# Nanobody edits against a DUF1905 domain-containing protein

The target is a DUF1905 domain-containing protein from Alphaproteobacteria.

Target sequence: MSYSFTGRLWRWQGEAPASWIFVTLPGDIAFEIKCQVADRRAWGSVAVEARIGATAWHTSLFPEKAAGSYLLPIKASVRKTENLGDGDEATIELTVKG

Starting nanobody, numbered sequentially along the chain: QVQLQESGGGLVQAGDSLRLSCAASGRTSGIYIMGWFRQAPGKEREFVAASFRGTYYADSVKGRFTISRNNAKNTVYLQMNSLKPEDTAVYYCVALALIYDEDGDPVRDYEYWGQGTQVTVSS

The predicted pose of the binder on its target:
Amino acid sequence: MSYSFTGRLWRWQGEAPASWIFVTLPGDIAFEIKCQVADRRAWGSVAVEARIGATAWHTSLFPEKAAGSYLLPIKASVRKTENLGDGDEATIELTVKG
Amino acid sequence: QVQLQESGGGLVQAGDSLRLSCAASGRTSGIYIMGWFRQAPGKEREFVAASFRGTYYADSVKGRFTISRNNAKNTVYLQMNSLKPEDTAVYYCVALALIYDEDGDPVRDYEYWGQGTQVTVSS
């Protein structure tokens, strides 16, 4: 199942081994994904392929219980290639990998 | 590898309290969620509570159970008050640990389970 949306990049302010940047999924897309993977424990990550522009990468959606959504990490090499940083918007295509 | 060891289960009367503990050892760096699931005889395993940037509870235990965490000891606790016969189950500690790429970005997680501790609540 594939999805497309525009999201704003934001910088993680908590503890991390590196400077992390995420996009929060829109609530309707997050709900649909949660339903698709319901027989996999509700709090685990969801494997995806993500794409911004011509740049694709493999990562996971991580649960964000406070917002009832998922966080998508925007990989450092992708941000460099696509010239993206904290506060920018990107159009993202996701494919859930089962 | 992460090992999880539960303790604190037992047999109690309805209305009693119990406190479960779960200590994580081994490669505990990257653990970002710790929590509890339970499985009653003949039922599917169900979520109970989790500690991740906050606390989260199944509706059936809200107001009665409290999860807390000591990050320095990699230990999570489940305080179970006002126990009911319906709470009878094996309680499993679960931890999710992040896996990072070469730049330190998270790419997936891995799930670790304890052996479980029996809680039996008689009426």

All structures and binding effects described here are computed; none are measured.

## G104Y

When G104Y is introduced into the starting design, predicted binding improves. The binder's G104, in CDR3, offers only a backbone hydrogen bond to target W20. Tyrosine keeps that bond and rests against target P17, while binder E102 gains a salt bridge to target K75. Aromatic rings stack well on proline, which may explain the gain. The edit is carried forward.

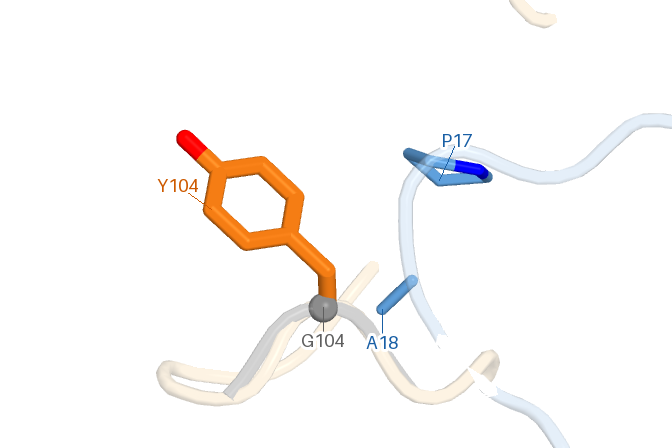
G104Y beside target P17 and A18, with the old residue in gray, the new in orange and the target's residues in blue. In every panel, a dashed line is a polar contact in that particular model; the discussion ignores those that don't recur across predictions.

## Y100K and R108H

With Y100K and R108H, the binder is predicted to bind far less readily. In CDR3, Y100 lies against target P17 and W20, while R108 only grazes target S45, S60 and F62. The variant cannot be placed reliably. Losing the ring is a plausible cause, but the edits are not separated.

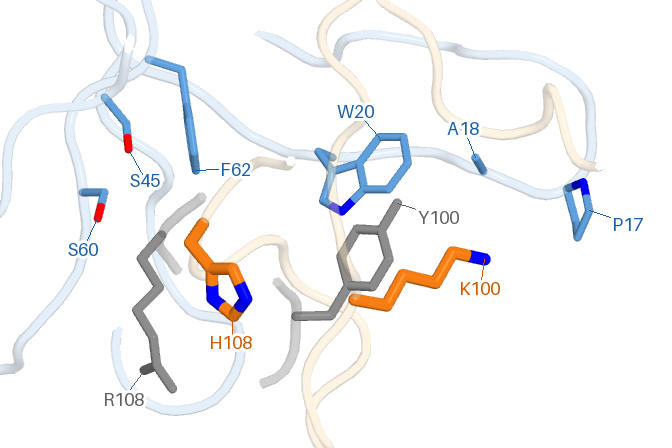
Y100K and R108H with target P17, A18, W20, S45, S60 and F62.

## F52E and D105W

Our model suggests that F52E with D105W hinders recognition of the target. CDR2 position 52 trades contact with target P63 for K65. In CDR3, D105 hydrogen-bonds to the backbone of target A76, whereas tryptophan spreads across target S19, W20, I21, P73, I74, K75 and R79. The salt bridges from binder D101 and E102 to target K75 disappear, as does binder P106's contact with target F22, perhaps outweighing the added surface.

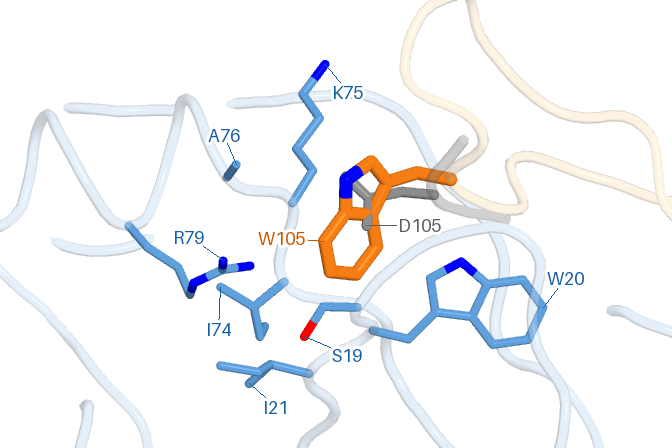
D105W among target S19, W20, I21, I74, K75, A76 and R79.

## G35S and V107F

The thing to know about G35S with V107F is that the pair greatly weakens the predicted interaction. The binder's G35, in CDR1, brushes target W43, and V107, in CDR3, hydrogen-bonds through its backbone to target S60. No dependable complex emerges. Both replacements add bulk, so crowding at either site is possible.

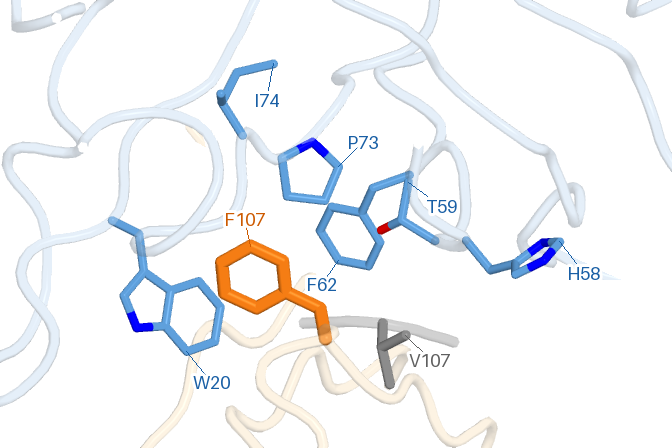
V107F with target W20, H58, T59, F62, P73 and I74.

## G35K and Y100I

If the binder is edited by G35K and Y100I, it is expected to bind much less strongly. Lysine puts a long, charged chain where glycine skims target W43, and isoleucine removes the flat ring lying on target P17 and W20. Either could account for the lack of a convincing binding mode.

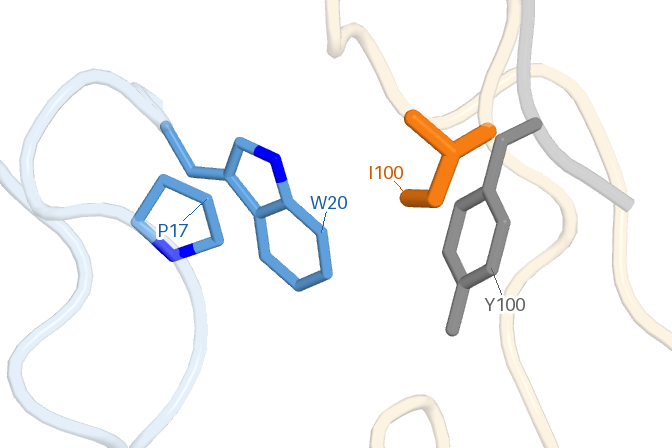
Y100I beside target P17 and W20.

## D109W

When D109W is introduced into the best design so far, predicted binding is greatly weakened. The binder's D109, in CDR3, sits against target S45 and hydrogen-bonds to it, including to its backbone. With tryptophan, the model finds no trustworthy placement. A large ring probably cannot substitute for a compact hydrogen-bond acceptor here.

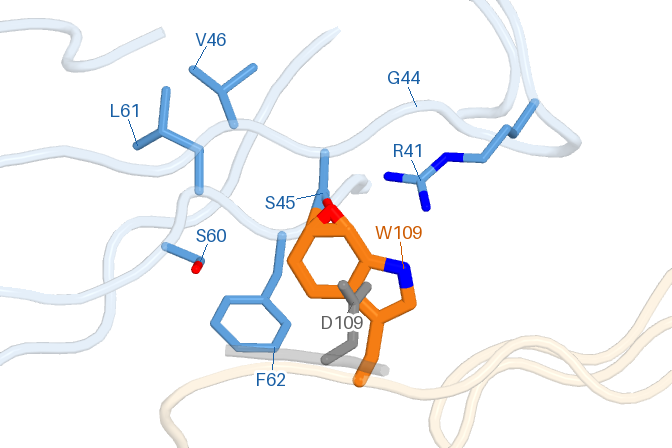
D109W with target R41, G44, S45, V46, S60, L61 and F62.

## Y100W

Carrying Y100W, the binder is predicted to bind less readily. Tryptophan still covers target P17 and W20, and binder F52 and R53 gain contacts. However, the binder loses F47's contact with target W43, E102's salt bridge to target K75 and V107's backbone-to-backbone bond with target S60. The larger ring may seat CDR3 differently, so aromatic character alone seems insufficient.

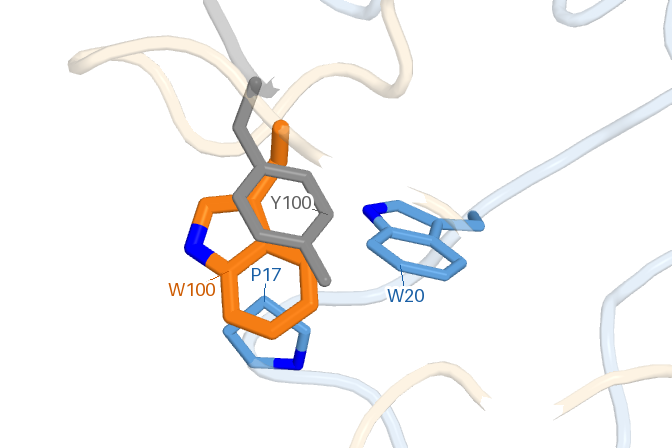
Y100W beside target P17 and W20.

## Y104S and E111I

Our model suggests that Y104S with E111I severely hinders recognition. Serine removes the ring on target P17, and isoleucine cannot make the salt bridge that E111, in CDR3, forms with target R41. The variant has no reliable placement, and the two losses cannot be weighed separately.

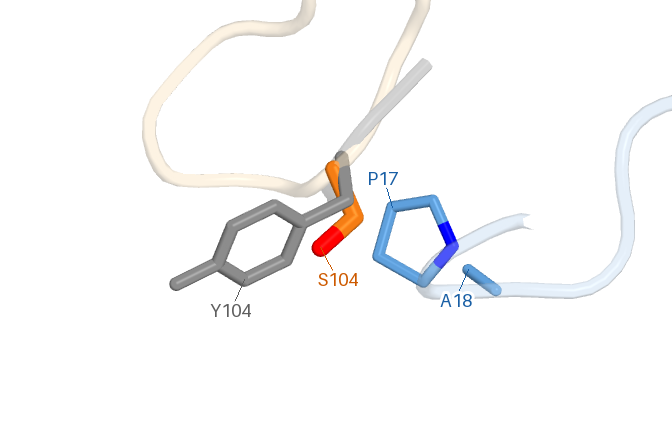
Y104S beside target P17 and A18.

## D101L and E111W

The thing to know about D101L with E111W is that predicted binding falls sharply. Both edits swap a CDR3 acid for a hydrophobic residue, giving up D101's salt bridge to target K75 and E111's to target R41. No credible complex results, possibly because charge pairing helps hold this orientation.

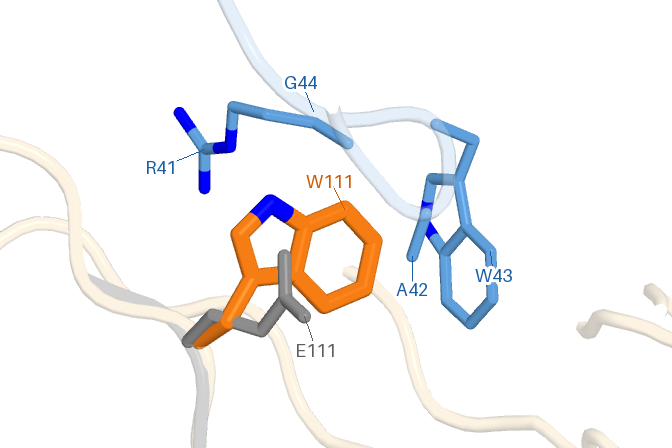
E111W, with the variant laid onto the earlier design's pose, near target R41, A42, W43 and G44.

## I33E

If the binder is edited by I33E, it is expected to bind more strongly. The binder's I33, in CDR1, leans on target W43. Glutamate instead hydrogen-bonds to the backbone of target K65 and A66 and touches A66, and the binder shifts its pose. Carboxylates suit exposed backbone NH groups, which may be what anchors the new arrangement.

Binder G30 now makes a backbone-to-backbone bond with target E15, and binder Y32 reaches target W12 and the backbone of P63. The binder gives up contacts from F47 to target W43, R53 to target E64 and Y56 to target K65. The edit is carried forward alongside G104Y.

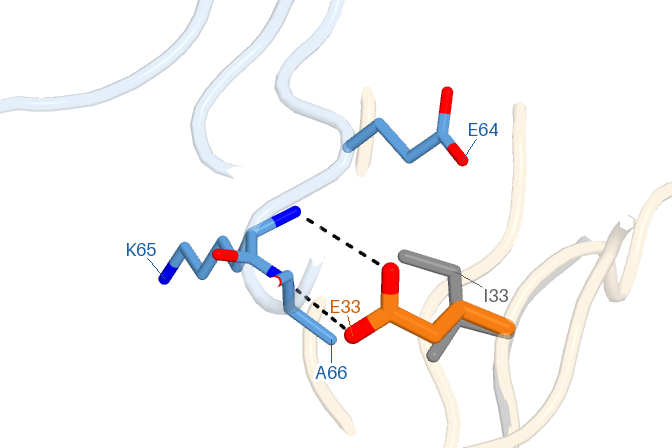
I33E near target E64, K65 and A66, with the old binder laid onto the new pose.

## Y32I and F52L

When Y32I and F52L are introduced together, predicted binding is essentially unchanged. At CDR1 position 32, isoleucine keeps target W12 but loses P63, including the hydrogen bond, and L71. At position 52, leucine keeps target W10, W12 and E64 but also loses L71. Binder E33 and F37 gain contact with target W43, perhaps compensating. Smaller hydrophobic residues seem tolerated, but neither edit is kept.

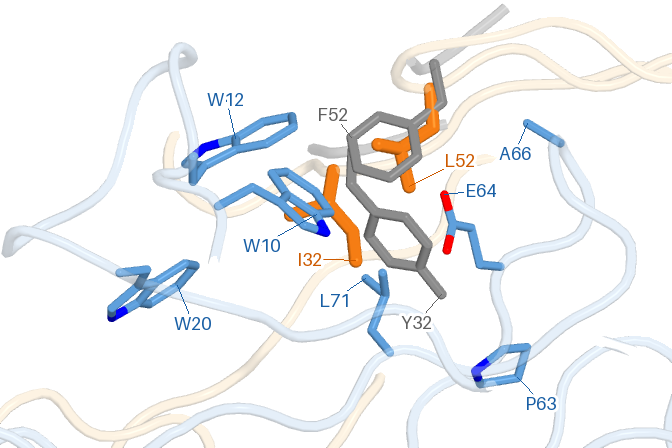
F52L and Y32I with target W10, W12, W20, P63, E64, A66 and L71.

## R53M

With R53M, the binder is predicted to bind less readily. In CDR2, R53 lies against target W10 and hydrogen-bonds to target T24; methionine touches target W12 instead. The pose shifts, bringing binder E33 and F37 onto target W43 and undoing the hydrogen bonds from binder G30 and Y32. Arginine can both cover an aromatic ring and donate hydrogen bonds, which likely helps fix the orientation.

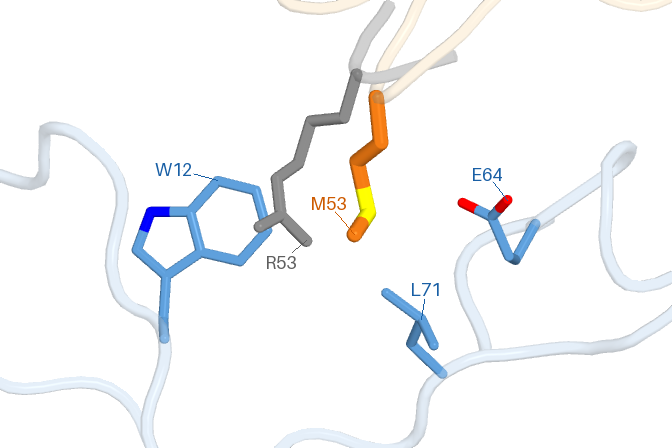
R53M near target W12, E64 and L71, with the old binder laid onto the new pose.

## A50V and E111A

Our model suggests that A50V with E111A enhances recognition. In CDR2, A50 scarcely reaches target A66, whereas valine fits against both K65 and A66. E111 pairs with target K65 in this pose, and alanine makes no lasting contact. Binder F47 gains contact with target K65 as binder L96 loses it. Better filling by valine may outweigh the lost salt bridge, though neither edit is tested alone. Both are carried forward.

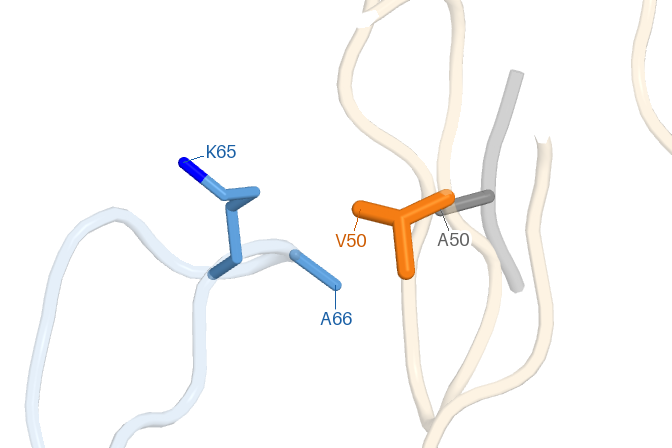
A50V beside target K65 and A66.

## Y56F and Y100S

The thing to know about Y56F with Y100S is that the predicted interaction becomes much weaker. CDR2 position 56 keeps target A66 but loses K65. Serine at 100 loses target P17 and hardly reaches W20. The binder's G30 also lets go of target E15, its Y104 of P17, and its P106 of F22. These CDR3 losses point toward Y100S, without clearing Y56F.

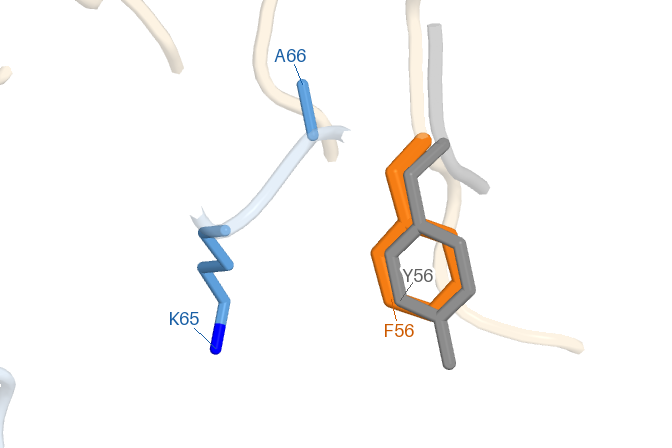
Y56F beside target K65 and A66.

## V50Q and D109W

If the binder is edited by V50Q and D109W, it is expected to bind far less strongly. Glutamine puts a longer, polar chain where valine meets target K65 and A66, and tryptophan replaces an aspartate now resting on target F62. The complex cannot be modelled with confidence. D109W alone is damaging in the earlier pose, so this variant says little about glutamine.

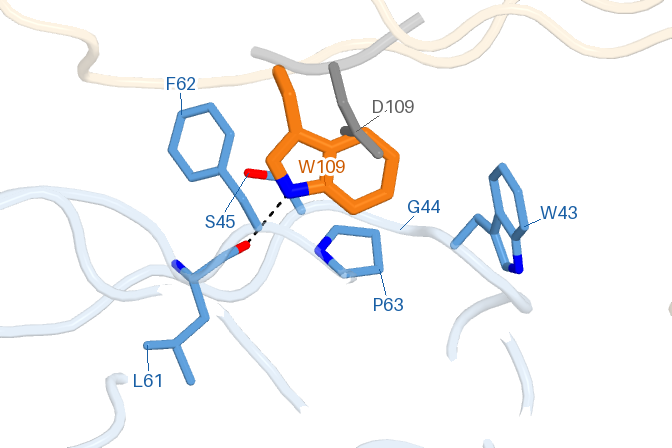
D109W with target W43, G44, S45, L61, F62 and P63.

## Y100R

When Y100R is introduced into the best design so far, predicted binding is greatly weakened. Arginine keeps contact with target W20 but loses P17. The binder's G30, Y104 and P106 lose the same contacts as in the variant containing Y100S. Since this edit stands alone, it suggests that tyrosine's fit supports the surrounding interface as well as its own contacts.

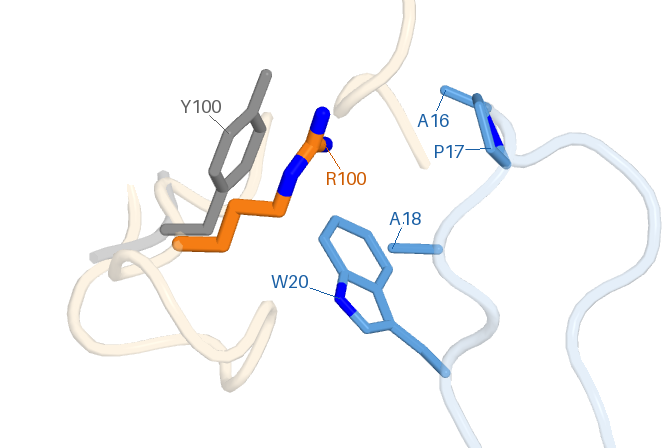
Y100R with target A16, P17, A18 and W20.

## Y104K and V107I

Carrying Y104K and V107I, the binder is predicted to bind about as before. Like tyrosine, lysine lies along target P17 and A18 and keeps the backbone bond to target W20. Its hydrocarbon stem apparently substitutes for the ring. Isoleucine at 107, like valine, only skims target S60 and F62. Neither edit is kept.

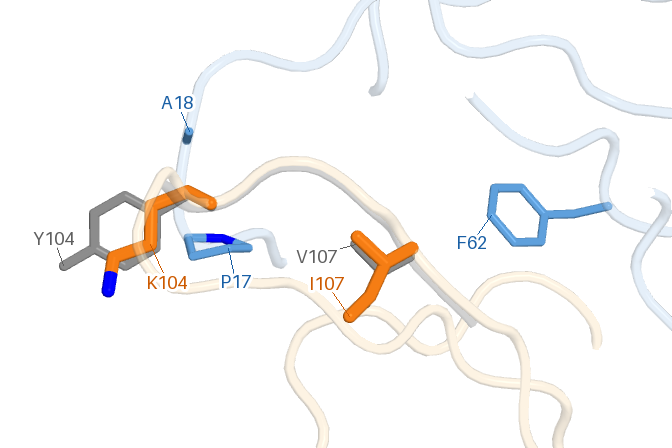
Y104K and V107I with target P17, A18 and F62.

## L96T and Y104F

Our model suggests that L96T with Y104F enhances recognition. Neither leucine nor threonine at CDR3 position 96 makes lasting contact with the target. Phenylalanine keeps tyrosine's contacts with target P17, A18 and W20, so the hydroxyl appears dispensable. The contacts do not explain the gain or show which edit supplies it. Both are kept.

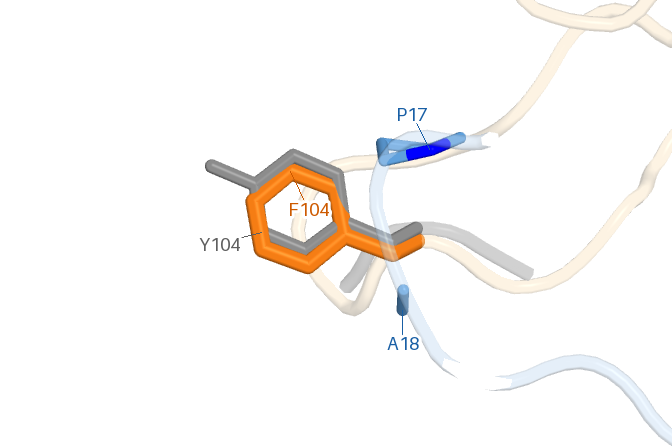
Y104F beside target P17 and A18.

## The resulting design

The best design overall differs from the start by I33E, A50V, L96T, G104F and E111A. It is predicted to bind far better than the starting nanobody, with a confidently modelled interface.

Final sequence: QVQLQESGGGLVQAGDSLRLSCAASGRTSGIYEMGWFRQAPGKEREFVAVSFRGTYYADSVKGRFTISRNNAKNTVYLQMNSLKPEDTAVYYCVATALIYDEDFDPVRDYAYWGQGTQVTVSS

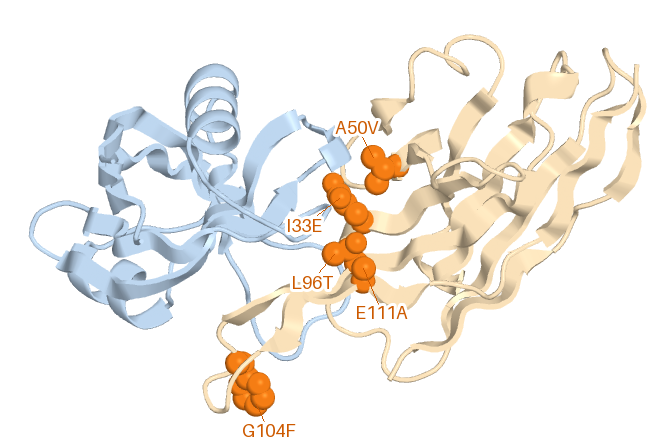
The whole final complex, with the target in pale blue, the binder in pale orange and side chains that differ from the start as orange spheres.

## What this target wants

The predictions favor nonpolar cover from CDR3 over target P17, W20, F22 and F62, supplied by binder L98, Y100, F104 and P106. Position 100 prefers tyrosine: tryptophan and arginine each do worse alone, and paired variants containing lysine, isoleucine or serine do far worse. Position 104 is more permissive, accepting a ring or, in one paired variant, lysine, each of which reaches target P17.

Around target E64, K65 and A66, the predictions favor glutamate at binder position 33 to accept backbone hydrogen bonds, with a small hydrophobic residue such as valine at 50 as a likely complement. Arginine at 53 is favored against target W10 and T24. Binder Y32 and F52 cover the patch formed by target W10, W12 and L71, though smaller hydrophobic residues do about as well. Binder T28, S29 and G30 meet target E15.

The predictions argue against tryptophan at 109 and, less cleanly because the edits are paired, against larger residues at 35, tryptophan at 105 or phenylalanine at 107. Added contact area is no guarantee of a predicted gain, and neither the starting contacts with target W43 nor a salt bridge from binder position 111 appears necessary in the final pose.